# Reading a Nanobody Interface, One Substitution at a Time

The target was the Por secretion system C-terminal sorting domain from Raineya orbicola, or one domain of it, and the binder was a nanobody.

Target sequence: MYNPVLENWAVERVYPNPAQNKANIDLVALFDENYTIKLFNLQGIEMYEQKGSINKGFNQIEVQFGNNLPKGTYLLLLTTPSQMYQHKLIVQ

Starting nanobody: EVQLVESGGGLVQAGGSLRLSCAASGSISGIALMGWYRQAPGKQRVVVASIQNSGKTDYSNSVKGRFTISRDNAKNTVYLQMNSLKPEDTAVYYCWLVTLDARAYWGQGTQVTVSS

The predicted pose of the binder on its target:
């Protein structure tokens, strides 16, 4: 039905997946926004948070979750005031 | 498949209150986050409020202190209590949720119109 996605920015890829201590998000944006990235474990607990800026044009965001995350499957959630993007991230 | 059923929108005078509800049904593998966006005519959709499974909430600055998001985890239902409504709150309000297996679902939206 109606899905209000991708009005300002679009994610092109998230890599590597599986990841060890970091991952990159490539995206293209029409205008500047501030972002929040969260990782949730399978119990729905927020395990990591990172904030930063999206600039008009091409962006490569390095998600530096480090070696302290337990290995497993995570929900990666990228949000800005205008939109959100979800992705399954495997940490090994 | 998950379905979202919204209710509670309508016409209200400035200063008034409305309560939006959104119930999720179907095969739900676990919910990380539920919330609301709104979109006013001719404008970009913007976040209003969200609530995590843990109960942690987040609000846009434009609604803090006036709107309260809550959820009933047993019913997979999210509520938005909107107090002290202003004409600039006029918009279509969309309920949404994100599952732990990284799927997103959206309602069809409900119109809220605040007259001065």
């Amino acid at each position: 039905m109606y899905n209000p996605v991708l009005e300002n920015w679009a994610v092109e890829r998230v890599y590597p997946n599986p990841a060890q201590n970091k991952a990159n998000i490539d995206l293209v944006a029409l205008f500047d926004e501030n972002y929040t990235i969260k990782l949730f474990n399978l119990q729905g607990i927020e395990m990591y948070e990172q904030k930063g800026s999206i600039n008009k044009g091409f962006n490569q965001i390095e998600v530096q979750f480090g070696n302290n995350l337990p290995k497993g499957t995570y929900l990666l959630l990228l949000t800005t005031p205008s939109q959100m993007y979800q992705h399954k991230l495997i940490v090994q | 498949e998950v379905q979202l059923v919204e209710s509670g929108g309508g016409l209200v005078q400035a200063g008034g209150s409305l309560r939006l509800s959104c119930a999720a049904s179907g095969s739900i593998s676990g919910i990380a986050l539920m919330g609301w966006y709104r979109q006013a005519p001719g404008k970009q959709r913007v976040v209003v409020a969200s609530i995590q499974n843990s109960g942690k909430t987040d609000y846009s600055n434009s609604v803090k202190g006036r709107f309260t998001i809550s959820r009933d985890n047993a019913k997979n239902t999210v509520y938005l209590q909107m107090n002290s409504l202003k004409p600039e709150d006029t918009a279509v309000y969309y309920c949404w949720l994100v599952t732990l297996d990284a799927r997103a679902y959206w309602g069809q939206g409900t119109q809220v119109t605040v007259s001065s």

None of these nanobodies was made or tested in a laboratory; the structures and the binding effects described here are all computed predictions. Residues are numbered sequentially along each chain as shown, not by an antibody numbering scheme.

## The second and third binding loops near target Gly44

The first mutant changed Asn53 to Tyr in the nanobody's second binding loop (CDR2). In the starting design, Asn53 made only slight contact with target Gln43. The mutant was predicted to bind better, and it became the current lead. Tyr53 still touched Gln43 lightly and now grazed target Gly44 too, while the binder's Leu100 gained contact with target Leu42. A likely reason is that a large aromatic side chain can cover more of this surface than a small polar one.

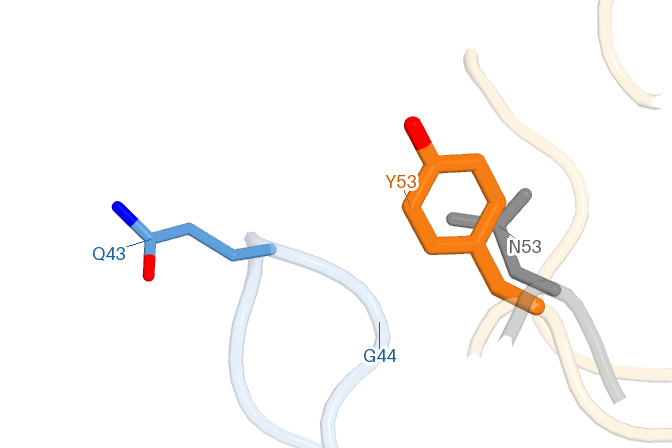
Asn53 to Tyr in close-up, with the old side chain in gray, the new one in orange, and target residues Gln43 and Gly44 in blue. Dashes in these pictures mark polar contacts in a single prediction; the text counts only contacts that most of the models share.

The next substitution was Leu100 to Val, in the third binding loop (CDR3). Leu100 lay against target Leu42 and Gly44. Shortening it gave stronger predicted binding, so this mutant replaced the current lead. Val100 kept its contact with Leu42 but gave up Gly44, which the binder's Tyr53 now contacted more firmly. The smaller side chain may have left room for Tyr53 at Gly44, a useful reminder that losing a contact at one position need not weaken the whole interface.

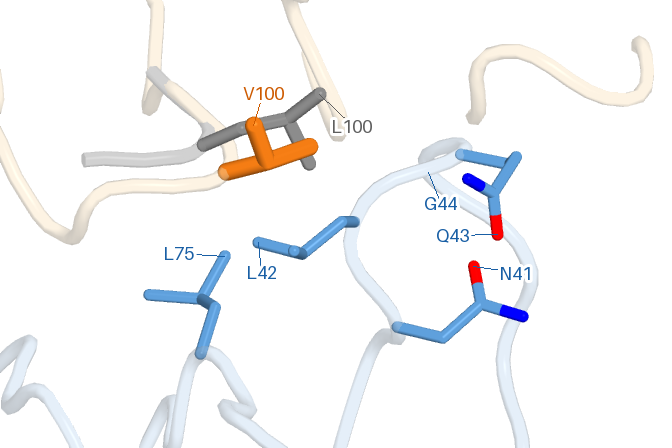
Leu100 to Val in close-up, with target residues Asn41, Leu42, Gln43, Gly44 and Leu75.

Back in CDR2, Gln52 was changed to Gly. Gln52 did two jobs in the current lead: it rested against target Phe40 and formed a hydrogen bond to target Glu46. The Gly52 mutant was predicted to bind worse, and the current lead stayed in place. Gly52 had no steady contact with the target, although the binder's Leu33 moved into contact with Phe40. Glycine has no side chain with which to replace either the nonpolar contact or the hydrogen bond, which probably explains the loss.

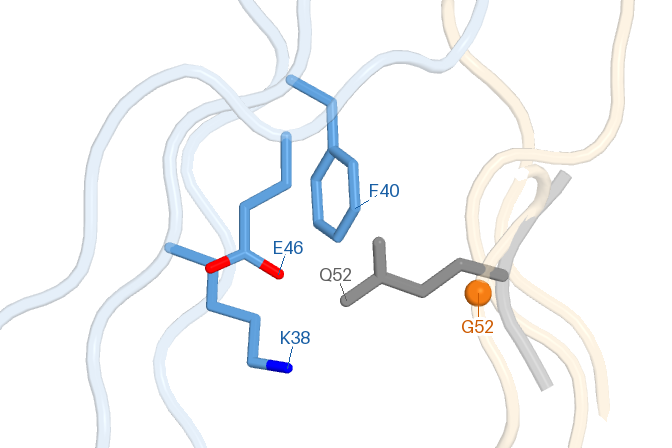
Gln52 to Gly in close-up, with target residues Lys38, Phe40 and Glu46.

## The third loop along target Leu75, Met84 and Gln86

Ala104, in CDR3, was changed to Leu. The alanine sat against target Gln86. Predicted affinity was about the same as for the current lead, which was kept. Leu104 held on to Gln86 and also reached target Met84. The added nonpolar contact would seem favorable, and the contacts alone do not show why it brought no predicted gain.

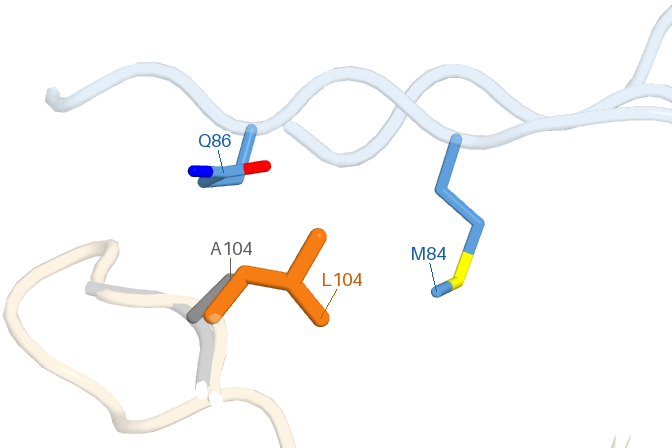
Ala104 to Leu in close-up, with target residues Met84 and Gln86.

Another CDR3 mutant carried Val98 to Met. Val98 contacted target Leu75 and Leu77, two nonpolar strand residues. With methionine there, predicted binding was weaker, and the substitution was not carried forward. Met98 stayed against Leu77 and reached Met84 and Gln86 on the target, but it lost Leu75, and the binder's Tyr53 lost its contact with target Gly44. Both side chains are nonpolar, so the difference more likely lies in size and shape: the longer methionine may fit less well here than the compact valine.

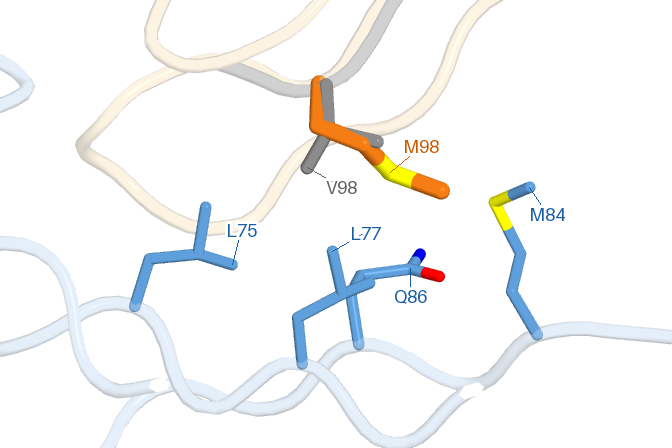
Val98 to Met in close-up, with target residues Leu75, Leu77, Met84 and Gln86.

Arg103 to Met, also in CDR3, removed a positive charge. Arg103 had only a marginal contact with target Gln86. This mutant was predicted to bind about as well as the current lead, which remained unchanged. Met103 touched Gln86 just as lightly. With so little contact on either side of the change, there was probably little binding to gain or lose.

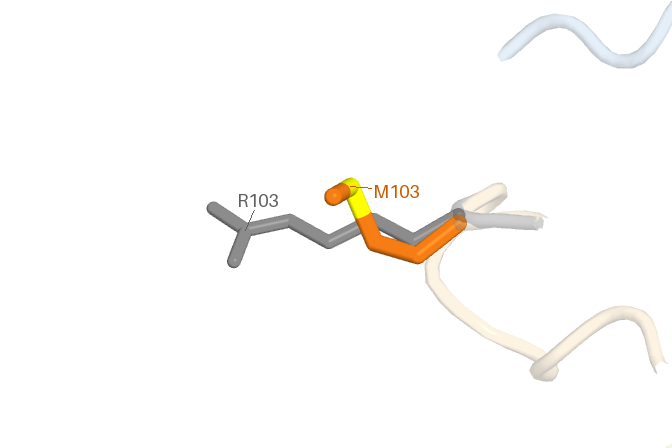
Arg103 to Met in close-up, with no target residue close enough to be drawn.

## The first loop beside target Phe40 and Leu77

In the first binding loop (CDR1), Leu33 was changed to Lys. Leu33 had a light contact with target Leu77, and target Phe40 was nearby. Predicted affinity fell sharply, and the current lead was retained. The model no longer placed this mutant on the target with confidence, so its contacts cannot be read reliably. The likely problem is charge: lysine puts a positive group beside nonpolar residues that offer it little in return.

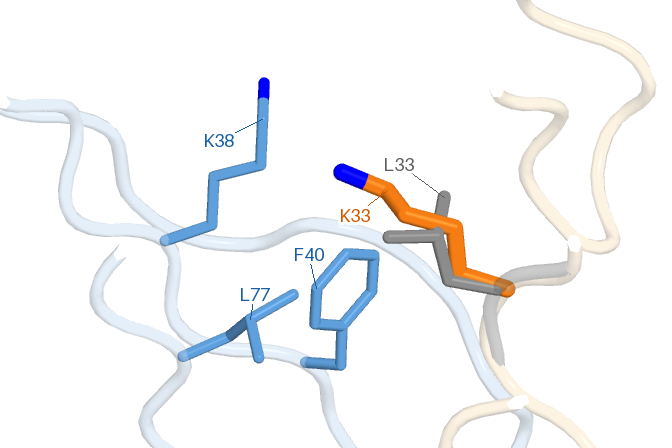
Leu33 to Lys in close-up, laid onto the earlier design's pose, with target residues Lys38, Phe40 and Leu77.

Its neighbor Ala32 was changed to Asn. Ala32 rested against target Phe40. The Asn32 mutant was predicted to bind far worse and was set aside. Asn32 still met Phe40 and added target Leu75, and the binder's Leu33 also gained Phe40. Elsewhere, however, the binder's Tyr37 lost target Met84, Tyr53 lost target Gly44, and Lys56 lost a salt bridge with target Glu49. A larger, polar side chain is probably a poor match for the nonpolar surface at Phe40 and Leu75, and the disturbance seems to have spread beyond the mutated position.

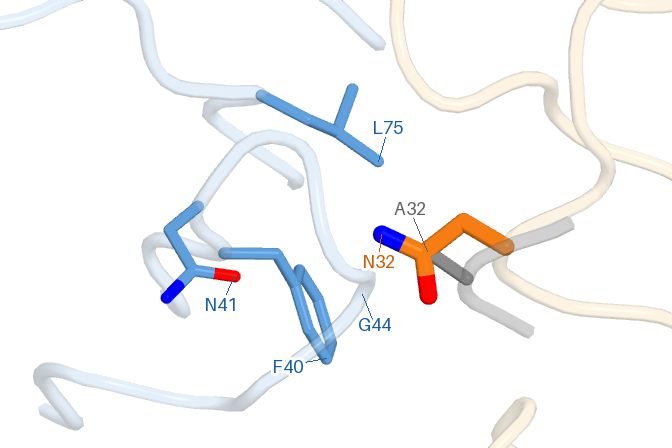
Ala32 to Asn in close-up, with target residues Phe40, Asn41, Gly44 and Leu75.

Position 33 was then changed from Leu to Ile. As before, Leu33 touched target Leu77 only lightly. This mutant showed stronger predicted binding and became the current lead. Ile33 made firm contact with both Phe40 and Leu77 on the target, while the binder's Val98 gave up its own contact with Leu77. Leucine and isoleucine are equally nonpolar and have the same number of atoms, so the gain probably came from shape, with the branch closer to the backbone suiting this spot better.

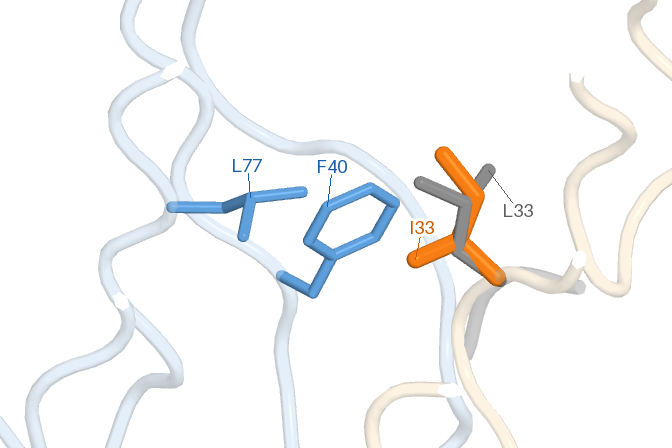
Leu33 to Ile in close-up, with target residues Phe40 and Leu77.

## Target Gln86, Glu46 and Phe40 with Ile33 in place

Ala104 to Leu was tried again, now in the current lead carrying Ile33. Ala104 still sat against target Gln86. Once more, predicted affinity did not move appreciably, and the current lead stayed. Leu104 again contacted both Met84 and Gln86. The same result in two backgrounds suggests that position 104 tolerates a larger nonpolar side chain without benefiting from it.

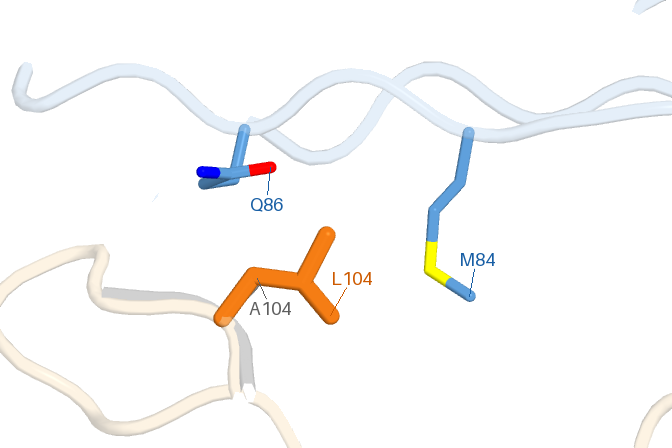
Ala104 to Leu in close-up in the nanobody carrying Ile33, with target residues Met84 and Gln86.

In CDR2, Gln52 was changed to Glu. Gln52 touched target Phe40 and held a hydrogen bond to target Glu46. Predicted binding was essentially unchanged, so the substitution was not adopted. Glu52 kept its contact with Phe40 and formed a salt bridge with target Lys38, but its negative charge also lay close to that of Glu46. The new attraction and the new repulsion may have roughly cancelled out.

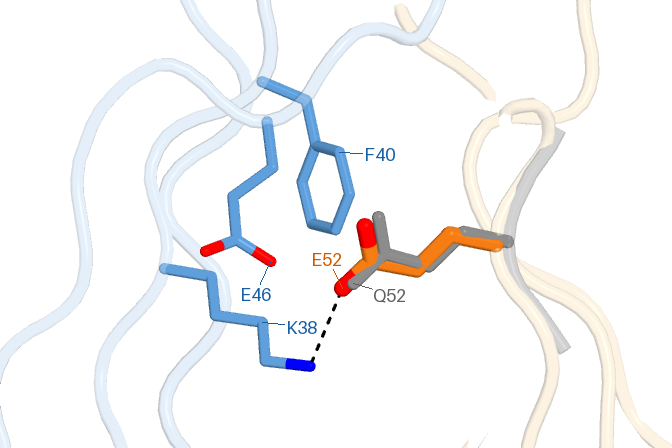
Gln52 to Glu in close-up, with target residues Lys38, Phe40 and Glu46.

The same glutamine was also changed to Ile, which put a nonpolar side chain in place of one that met both Phe40 and Glu46 on the target. This mutant was predicted to bind worse, and the current lead was kept. Ile52 did stay against Phe40, but the hydrogen bond to Glu46 was gone, and the binder's Ile33 lost its own contact with Phe40. Nonpolar contact alone was apparently not enough here, probably because isoleucine cannot make a side-chain hydrogen bond to Glu46.

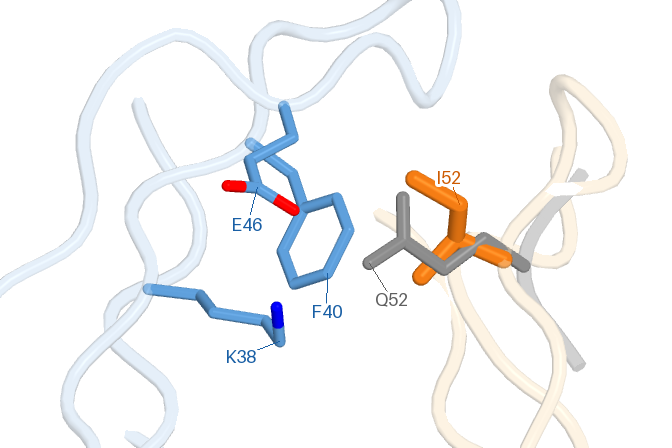
Gln52 to Ile in close-up, with target residues Lys38, Phe40 and Glu46.

In CDR1, Ile33 was changed to Arg. Ile33 lay against target Phe40 and Leu77. Predicted affinity dropped by a wide margin, and the substitution was rejected. As with Lys33, the model could not place the mutant on the target with confidence. The shared feature of the two is a long, positively charged side chain, which probably cannot be accommodated well against these nonpolar residues.

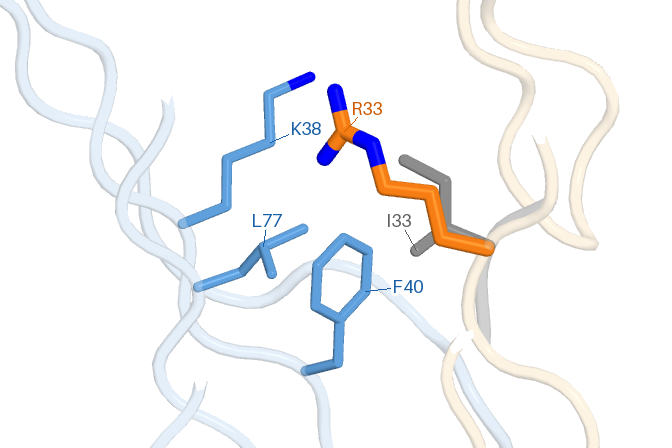
Ile33 to Arg in close-up, with target residues Lys38, Phe40 and Leu77.

## The outer parts of the first and third loops

Ala102, in CDR3, was changed to Ile. The alanine contacted target His87 and Lys88. Binding was predicted to be weaker, and the current lead did not change. Ile102 kept both residues and added target Leu75 and Gln86, and the binder's Tyr37 gained a hydrogen bond to the backbone of target Thr80. Against that, the binder's Gln44 lost its hydrogen bond to target Asn8, and Tyr53 lost contact with target Gly44. The bulkier side chain may have been accommodated only at the expense of contacts elsewhere.

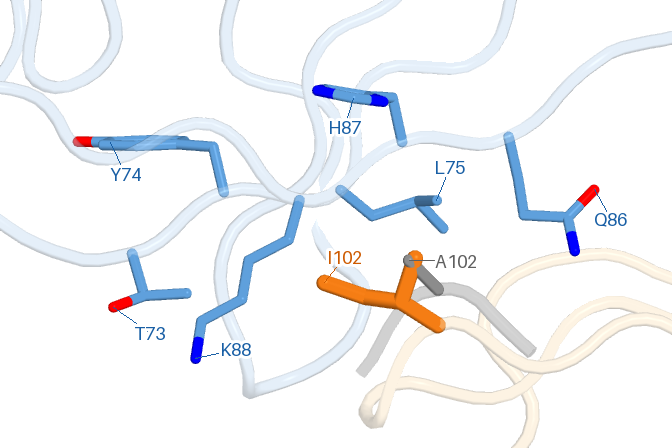
Ala102 to Ile in close-up, with target residues Thr73, Tyr74, Leu75, Gln86, His87 and Lys88.

Ile31 to Val was a small trim in CDR1, at a residue with no steady target contact. The mutant was predicted to bind about as well as the current lead, which was kept. Val31 also had no steady contact with the target, which fits a mild change away from the interface.

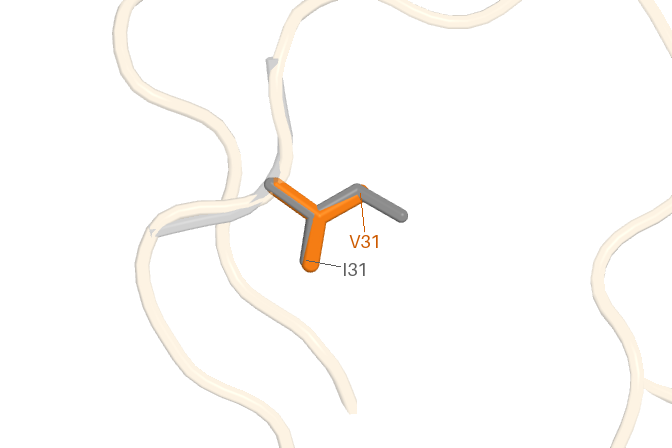
Ile31 to Val in close-up, with no target residue close enough to be drawn.

Arg103 was changed again, this time to Thr. In the current lead it only brushed target Gln86. Predicted affinity stayed level, and the substitution was not carried forward. Thr103 had no steady target contact. Around it, the binder's Tyr37 gained a hydrogen bond to the backbone of target Thr80, while Gln44 exchanged its hydrogen bond to target Asn8 for contact with target Ser82. Neither Met103 nor Thr103 altered the prediction noticeably, so the arginine's charge seems to matter little here.

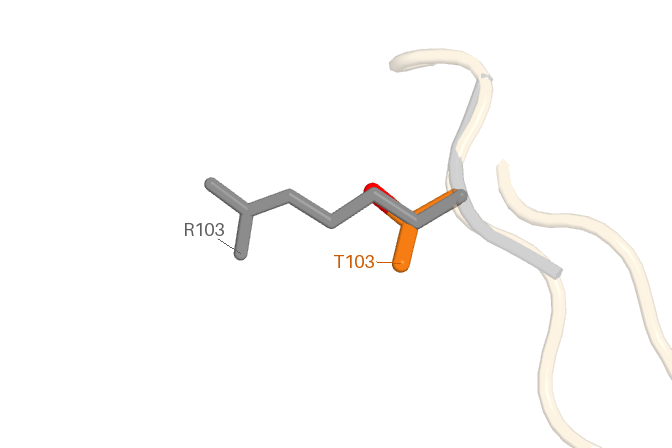
Arg103 to Thr in close-up, with no target residue close enough to be drawn.

Ala104 was next changed to Ser, a small polar residue in place of a small nonpolar one that lay against target Gln86. Predicted binding was again about the same, and the current lead stood. Ser104 formed a hydrogen bond to Gln86, while the binder's Gln44 lost the one it had made to target Asn8. One gain and one loss may have balanced, though the contacts cannot prove it.

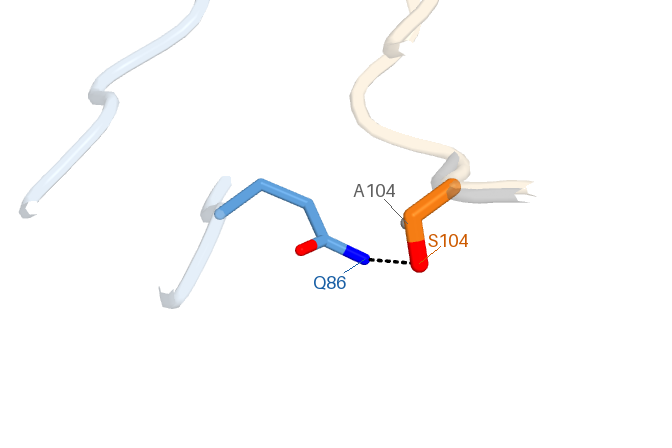
Ala104 to Ser in close-up, with target residue Gln86.

Val100 was changed to Tyr, a much larger aromatic residue. Val100 rested against target Leu42. This mutant was predicted to bind far worse, and it was discarded. Tyr100 actually made more local contact: it touched Leu42, Gln43 and Gly44 on the target, and its side chain formed a hydrogen bond to the backbone of Gln43. Yet the binder's Ile33 lost target Phe40, Gln44 lost its hydrogen bond to target Asn8, and Tyr53 lost target Gly44. The probable cause is bulk, with tyrosine taking up space that the neighboring contacts needed.

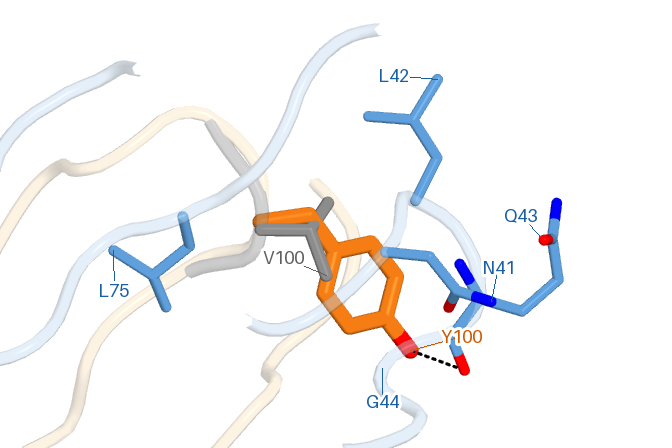
Val100 to Tyr in close-up, with target residues Asn41, Leu42, Gln43, Gly44 and Leu75.

Ala102 was also changed to Ser. Ala102 contacted target His87 and Lys88. Predicted affinity was much the same, and the current lead was retained. Ser102 kept Lys88 but not His87. The binder's Gln44 gained target Ser82 and lost its hydrogen bond to target Asn8, while Tyr37 lost target Met84. Serine is nearly as small as alanine, which may be why the change was tolerated.

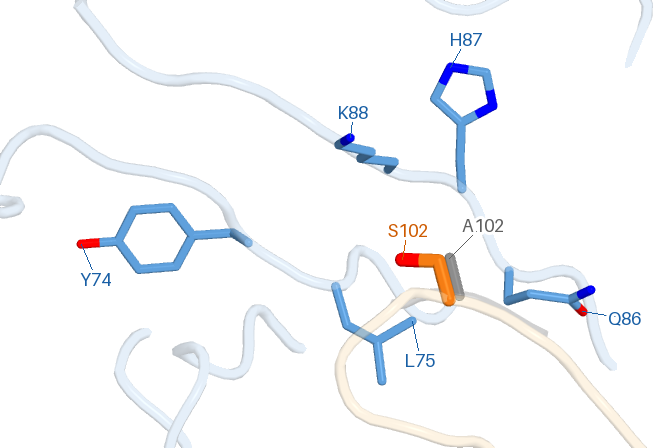
Ala102 to Ser in close-up, with target residues Tyr74, Leu75, Gln86, His87 and Lys88.

## The complete interface

The best design overall combined Asn53 to Tyr, Leu100 to Val and Leu33 to Ile. It was predicted to bind far better than the starting nanobody, and its interface was modelled with confidence.

Final nanobody: EVQLVESGGGLVQAGGSLRLSCAASGSISGIAIMGWYRQAPGKQRVVVASIQYSGKTDYSNSVKGRFTISRDNAKNTVYLQMNSLKPEDTAVYYCWLVTVDARAYWGQGTQVTVSS

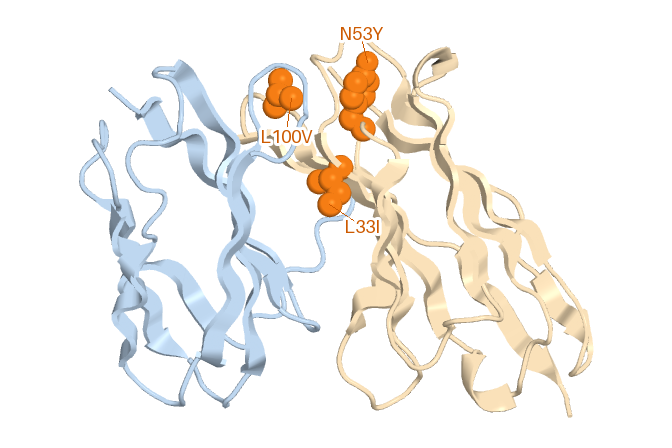
The whole final complex, with the target in pale blue, the binder in pale orange, and the side chains that differ from the starting design as orange spheres.

## What this target wants from a binder

The predictions favor a compact, nonpolar patch on the binder facing target Phe40, Leu42, Leu75 and Leu77. Position 33 was the most sensitive to side-chain type: isoleucine was favored over leucine, and lysine and arginine were both strongly disfavored. Position 32 favored small alanine over asparagine. At position 98, valine was favored over methionine. At position 100, valine was favored over leucine and strongly over tyrosine, even though tyrosine made more contact of its own.

Position 52 needed more than nonpolar contact. Glutamine paired its contact with Phe40 with a hydrogen bond to Glu46, and glutamate did about as well with a salt bridge to Lys38. Glycine and isoleucine, which could do neither polar job, were predicted to be worse. At position 53, tyrosine was favored over asparagine near Gly44, though no other side chain was tried there.

The edge of CDR3 was more forgiving. Position 102 accepted alanine or serine but not the bulkier isoleucine, position 104 accepted alanine, leucine or serine, and position 103 showed no clear preference among arginine, methionine and threonine. In the final model, Val47, Lys56, Trp96 and Trp106 also contacted the target, including salt bridges from Lys56 to Glu46 and Glu49. None of these was varied, so their importance remains open.

What to avoid, on these predictions, is positive charge at position 33, added bulk at position 100, and the loss of polar side-chain chemistry at position 52. The broader lesson is to judge the whole interface rather than one residue's contacts, because several mutants gained local contacts and were still predicted to bind worse.